The target was a PDZ domain-containing protein from Rhabditida.

Target sequence: MFLIQDGPIISVELERGVRGFGFSIRGGQEFGAMPLFVLRIAEDGPAAIDGRLRVGDQLISINGRDTKGLTHEEAIQLIKQHPTVRLTVRRHKLP

Starting nanobody, numbered sequentially along the chain: DVQLQASGGGSVQAGGSLRLSCVASQNLFDFNAMGWYRQVPGSQRERVALILRRGIRYAGSVEGRFTISRDNAKNSIYLQMNNLKPEDSAVYYCRAVDDSIYWGQGTQVTVSS

Modelled complex:
């Protein structure tokens, strides 16, 4: 059985660029309730320039909204809702 | 705790050169991003030159004139500024990022026409 250690909570605020915020997500309620994770960070996009976000970070909140129970599509709509996005993520540590 | 110490600012005539230095208190490999920003009074800090995981990026206004570099053995990044213009006058800040954002103290660059 694999046990995931808790890791730090990291707060990130991004401004939308020409092609969005520069990251993609995986997971959501409709995928077996998989937690939402950062899948990719686009080269030269706002997330990469900011530098705090990493692939594999678990999205805990989007604009103050808890991600528990969100579908993938709902999470995307929350992210795109405003010209800025405020994220909190958990950076898991593996034993 | 991460500390960044920037230096190398000064006054030069238009067309001149300056080299900024920034020494980090820890190994540069620990950072996801590093670089230089600048600020004119009354404005937000603007990106000048960045070292990102995927490469180096410059603001369009400085491309071809400025060169960012790093020396991992000295835990330092540098900004070579050539062909300086009055509009390059600003306070220059070095920045490094891991889980948090760290800023150095500003160093003033003044370019007279």
């Amino acid at each position: 059985m694999f046990l995931i250690q808790d890791g730090p909570i990291i707060s990130v605020e991004l401004e939308r660029g020409v092609r969005g915020f520069g990251f993609s997500i995986r997971g959501g309620q409709e995928f077996g309730a998989m937690p939402l994770f950062v899948l990719r960070i686009a080269e030269d996009g706002p997330a990469a320039i900011d530098g705090r976000l990493r692939v594999g970070d678990q999205l805990i909140s989007i604009n103050g909204r808890d991600t528990k129970g969100l579908t993938h599509e709902e999470a995307i709509q929350l992210i795109k809702q405003h010209p800025t996005v405020r994220l909190t993520v958990r950076r898991h540590k593996l034993p | 705790d991460v500390q960044l110490q920037a230096s190398g600012g000064g006054s030069v005539q238009a067309g001149g050169s300056l080299r900024l230095s920034c020494v980090a208190s820890q190994n540069l490999f620990d950072f996801n991003a590093m670089g230089w920003y600048r600020q004119v009074p009354g404005s937000q800090r603007e990106r000048v030159a960045l070292i990102l995981r995927r490469g180096i990026r410059y603001a369009g206004s400085v491309e071809g004139r400025f060169t960012i570099s790093r020396d991992n053995a000295k835990n330092s990044i540098y900004l070579q500024m050539n062909n300086l213009k009055p509009e390059d006058s600003a306070v220059y800040y070095c920045r490094a990022v891991d889980d948090s954002i760290y800023w150095g103290q500003g160093t003033q660059v003044t370019v007279s026409s």

All structures and binding effects were computed, not measured, and may be mistaken.

## Design 1: position 98

The first substitution was D to S at position 98, in the nanobody's CDR3, and the variant's predicted grip on the target loosened. D98 had only grazed target residues G51, R52 and R54, and the serine variant could not be placed reliably. So little contact offered no clear explanation. The starting nanobody remained the template, the best design so far and the basis for the next.

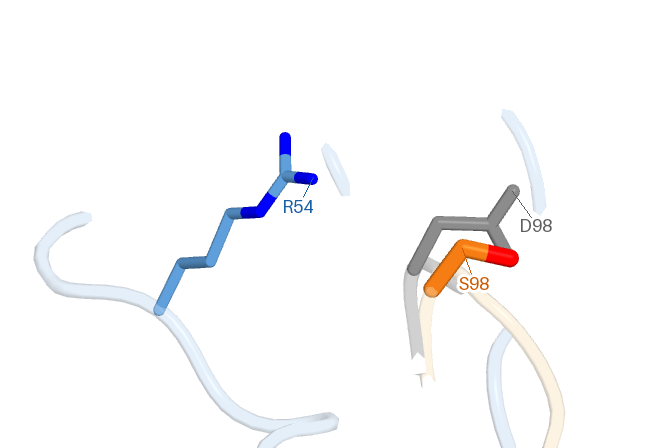
D to S at position 98 beside target R54, with the old side chain in gray, the new one in orange and the target in blue. Each close-up shows one of several predicted models, with close polar atoms joined by dashes; the description keeps to bonds found in a majority of the models.

## Design 2: position 55

G to R at position 55, in CDR2, gave a worse binder by prediction. G55 had made no lasting contact with the target, and the arginine's position was uncertain. The loop may have needed glycine's backbone freedom, although the contacts gave no evidence either way.

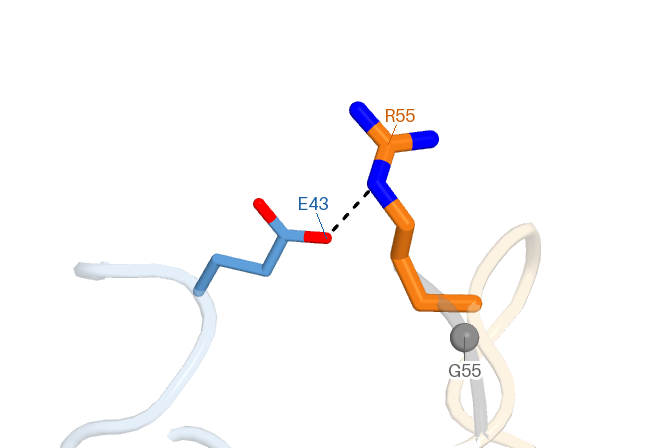
G to R at position 55, with target E43.

## Design 3: positions 98 and 99

With D to S at position 98 and D to E at position 99, the binder was expected to bind less avidly than the template. D99, in CDR3, had rested against target I10 and formed a salt bridge with target R91. Glutamate retained the charge on a longer arm, but no dependable complex showed where it reached.

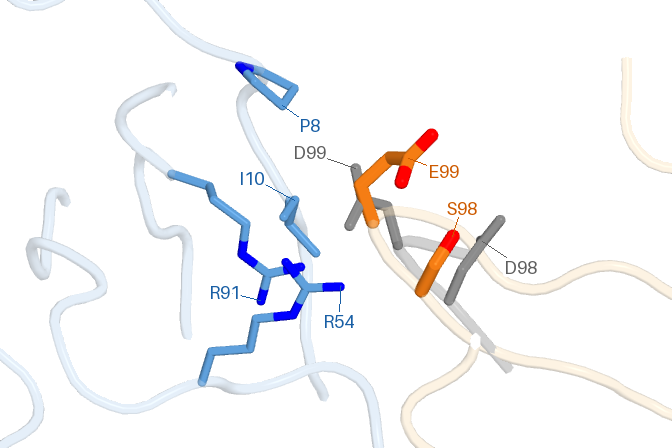
D to S at position 98 and D to E at position 99, with target P8, I10, R54 and R91.

## Design 4: position 57

The variant with R to H at position 57, modelled with the target, seemed a weaker binder. This CDR2 arginine had formed salt bridges with target E43 and D44 and had lain against D44. Histidine, shorter and mostly neutral, was unlikely to preserve those interactions, and whether its ring could be accommodated there remained unresolved.

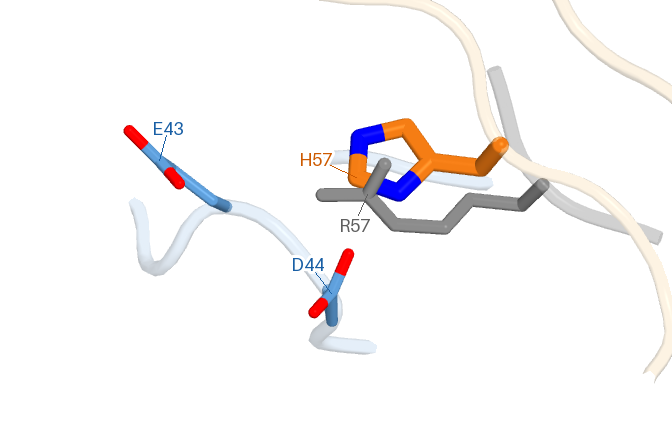
R to H at position 57, with target E43 and D44.

## Design 5: position 101

When the binder received I to H at position 101, it was predicted to bind less strongly. I101, in CDR3, had leaned on target R52, whose side chain offers a hydrocarbon stem as well as a charged tip. The variant had no convincing placement, but a polar ring may have suited that surface less well than isoleucine.

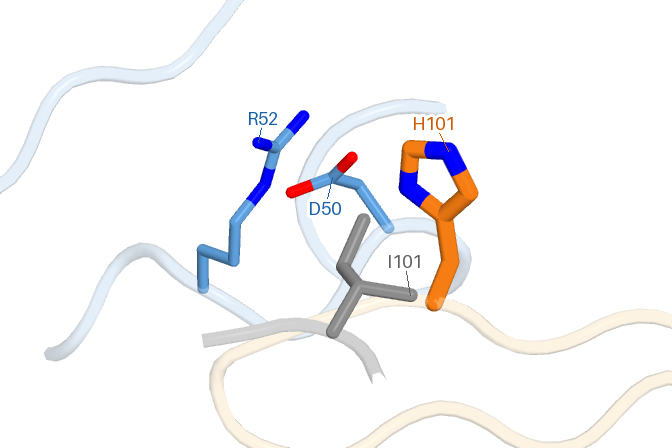
I to H at position 101, with target D50 and R52.

## Design 6: position 97

Introducing V to W at position 97 made the computed binding weaker. V97, in CDR3, had sat against G51 and R52 in a target loop. No reliable arrangement emerged with tryptophan, and a plausible reading was that its bulky ring lacked room so close to the target backbone.

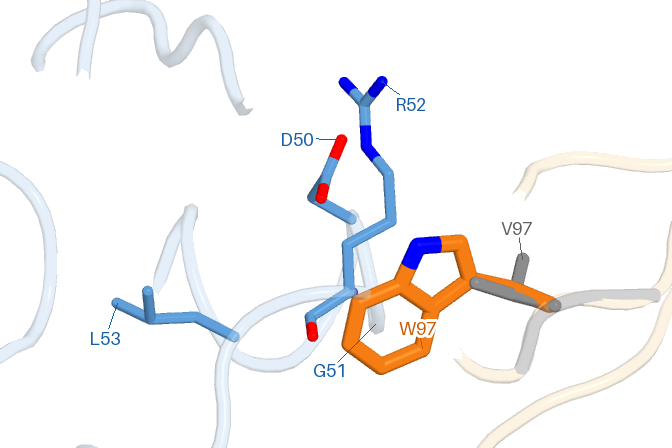
V to W at position 97, laid onto the template's pose, with target D50, G51, R52 and L53.

## Design 7: positions 32 and 99

N to L at position 32 was combined with D to W at position 99, and the modelled grip slackened. N32, in CDR1, had hydrogen-bonded to the backbone of target G51, while D99 had paired with target R91. Leucine's side chain could not supply the hydrogen bond, nor tryptophan's the charge. The new contacts were uncertain, and neither substitution could be blamed alone.

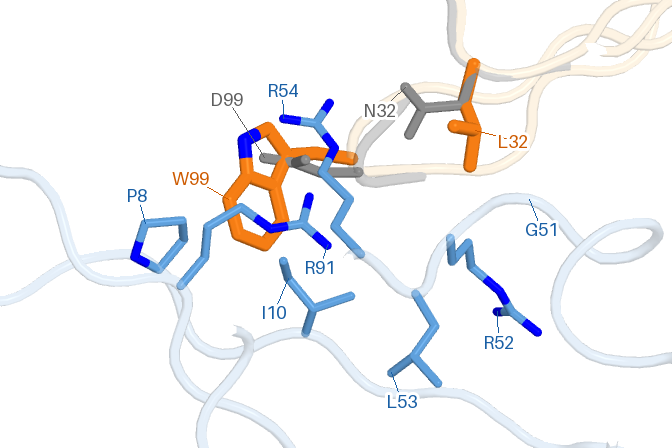
N to L at position 32 and D to W at position 99, laid onto the template's pose, with target residues including I10, G51 and R91.

## Design 8: position 54

R to N at position 54 of the binder yielded a poorer predicted binder. This CDR2 arginine had lain against target E43. The variant's orientation was unclear, but a short, neutral amide probably lacked both the reach and the charge to engage that glutamate.

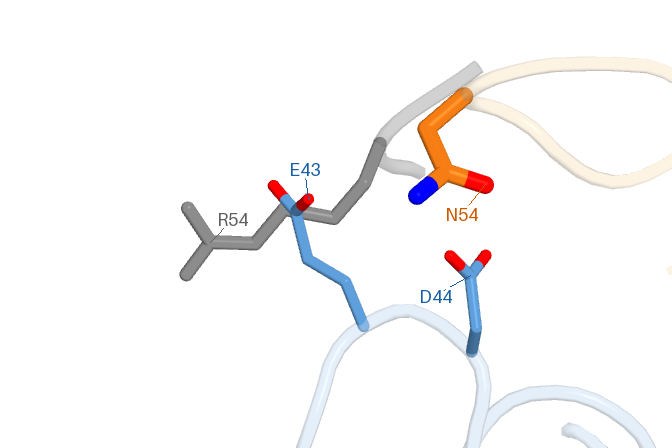
R to N at binder position 54, with target E43 and D44.

## Design 9: position 98

The binder carrying D to Y at position 98 was expected to hold the target less avidly than the template. The aspartate had merely skirted target G51, R52 and R54, and the tyrosine could not be located with confidence. Since serine had also fared worse, this template may have benefited from a negative charge near the target's arginines.

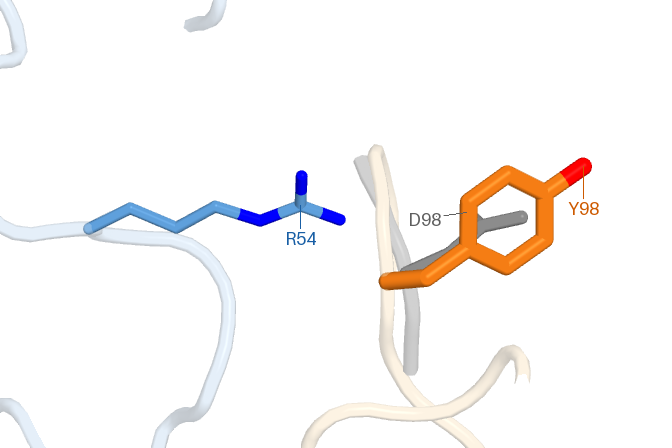
D to Y at position 98, laid onto the template's pose, with target R54.

## Design 10: position 57

Modelled in complex, the variant with R to N at position 57 appeared to be a stronger binder. The arginine's salt bridges to target E43 and D44 disappeared, and N57 only brushed target D44 and I49, so the contacts did not account for the gain. Removing the charge was evidently insufficient, given the result with histidine; a compact amide may simply have fitted better than either larger side chain. This design became the template.

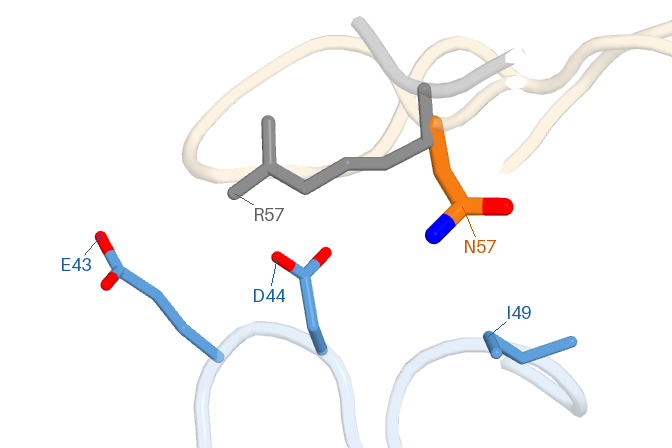
R to N at position 57, with target E43, D44 and I49.

## Design 11: position 50

Given L to F at position 50, the binder was predicted to bind far less strongly. L50, in CDR2, had nestled against I49 on a target helix. Phenylalanine preserved the hydrophobic character, yet no credible complex resulted, which suggested that size and shape mattered at this contact.

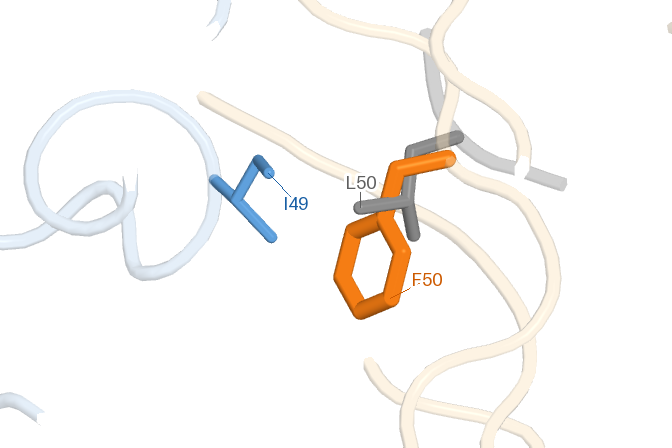
L to F at position 50, with target I49.

## Design 12: positions 57 and 98

Adding N to R at position 57 and D to G at position 98 made the expected binding much weaker. N57 had been in light contact with target D44 and I49, and D98 with target G51, R52 and R54; their replacements could not be positioned reliably. Restoring arginine presumably surrendered the earlier gain, and glycine may have made CDR3 too flexible, though its effect was not isolated.

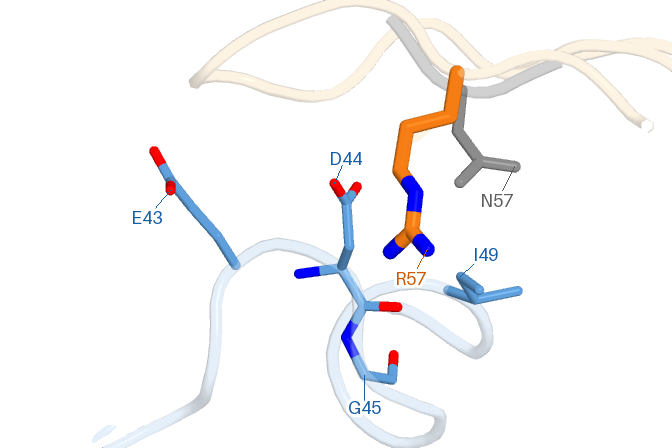
N to R at position 57, laid onto the template's pose, with target E43, D44, G45 and I49.

## Design 13: positions 98 and 99

D to S at position 98 and D to E at position 99 were applied to the template bearing N57, and the predicted grip loosened greatly. As before, D98 had lain at the fringe of the interface, while D99 had met target I10 and R91. Nothing trustworthy could be said of the new contacts, and the size of the loss went unexplained.

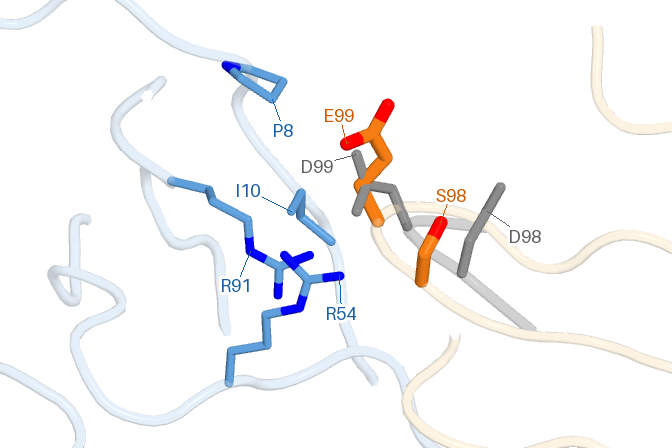
D to S at position 98 and D to E at position 99, with target P8, I10, R54 and R91.

## Design 14: position 97

V to A at position 97 produced a better binder by computation. Valine had touched target G51 and R52, whereas alanine kept only G51, and binder R95 newly settled against target D50. Taken with the tryptophan result, this suggested that a small side chain let CDR3 seat more comfortably on the target loop. A97 joined N57 in the template.

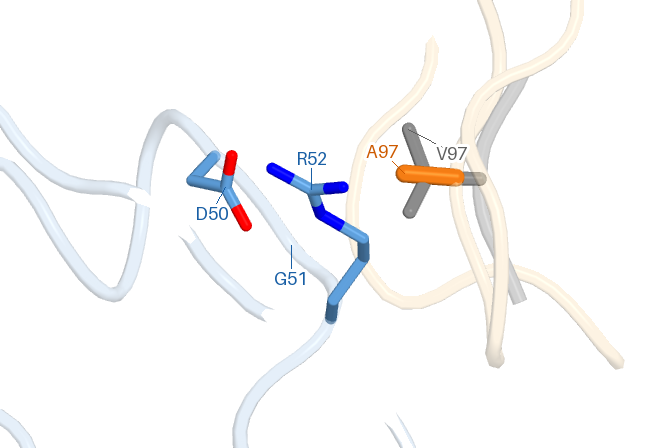
V to A at position 97, with target D50, G51 and R52.

## Design 15: positions 98 and 99

With D to S at position 98 and D to E at position 99, the binder was expected to bind more avidly than the template bearing N57 and A97. Position 98 stayed peripheral, grazing target G51 and R52 and now also R91. D99 had contacted target I10 and formed salt bridges with target R54 and R91; E99 gave up those bridges and lay across target P8 and I10. Binder N32 gained a hydrogen bond to target R54, although binder R53 also came near that like charge.

This design differed from design 13 only at position 97. Alanine there may have allowed a loop arrangement in which the longer glutamate could use the target's nonpolar surface. Both substitutions were carried forward, and the credit belonged to the pair.

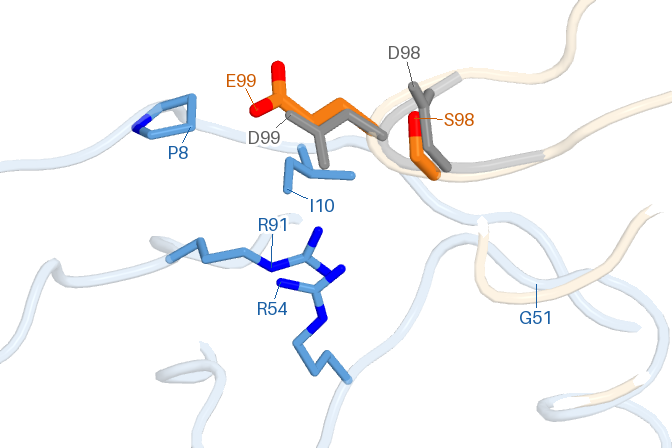
D to S at position 98 and D to E at position 99, with target P8, I10, G51, R54 and R91.

## Design 16: positions 32 and 98

The variant with N to E at position 32 and S to T at position 98 seemed, as modelled, a weaker binder. E32 lay against target G51 and R54 and formed a salt bridge with the latter. T98 hydrogen-bonded to the same arginine, where serine had made only glancing contacts nearby, and binder R95 gained a salt bridge to target D50. However, the hydrogen bond from N32 to the backbone of target G51 was gone. That loss, or the cost of stripping water from charged groups, may have outweighed the additions, though the two substitutions were not separated.

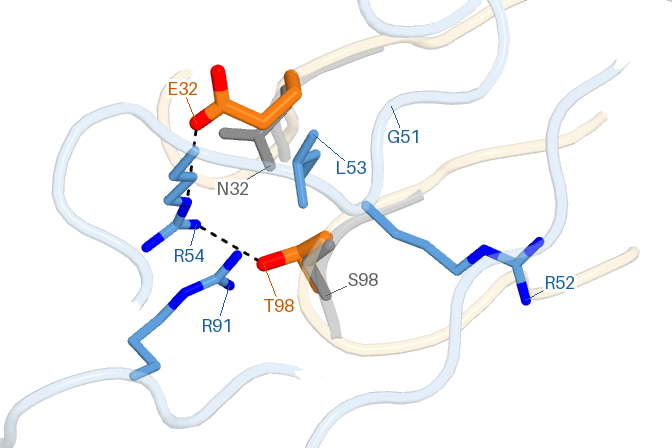
N to E at position 32 and S to T at position 98, with target G51, R52, L53, R54 and R91.

## The resulting nanobody

Design 15 was the best overall, carrying R to N at position 57, V to A at position 97, D to S at position 98 and D to E at position 99. It was predicted to bind far better than the starting nanobody, with an interface modelled at moderate confidence.

Final sequence: DVQLQASGGGSVQAGGSLRLSCVASQNLFDFNAMGWYRQVPGSQRERVALILRRGINYAGSVEGRFTISRDNAKNSIYLQMNNLKPEDSAVYYCRAASESIYWGQGTQVTVSS

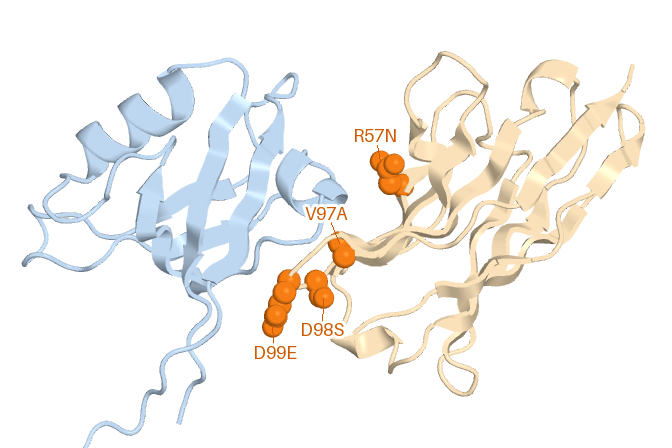
The whole final complex, with the target in pale blue, the binder in pale orange and the side chains that differ from the start as orange spheres.

The predictions favored a binder that held the target from A48 to R54 through close packing and backbone hydrogen bonds. Binder R47, L50 and L52 gathered around target I49, with leucine preferred to phenylalanine at position 50. Binder R95 bonded to the backbone of target I49 and D50, and binder N32 to the backbone of target G51 and to target R54. A small residue at position 97 suited target G51, and an aliphatic one at position 101 suited target R52.

On one flank, the predictions favored arginine at binder position 54, which finally formed a salt bridge with target E43, and asparagine at position 57, which hydrogen-bonded to target D44. On the other, they favored S98 with E99, the latter lying on target P8 and I10, but only once A97 was present. They argued against aromatic rings at positions 50, 57, 97, 98 and 101, against arginine in place of G55, and against both combinations that replaced N32. Additional salt bridges were no assurance of tighter predicted binding, which appeared to depend more on fit.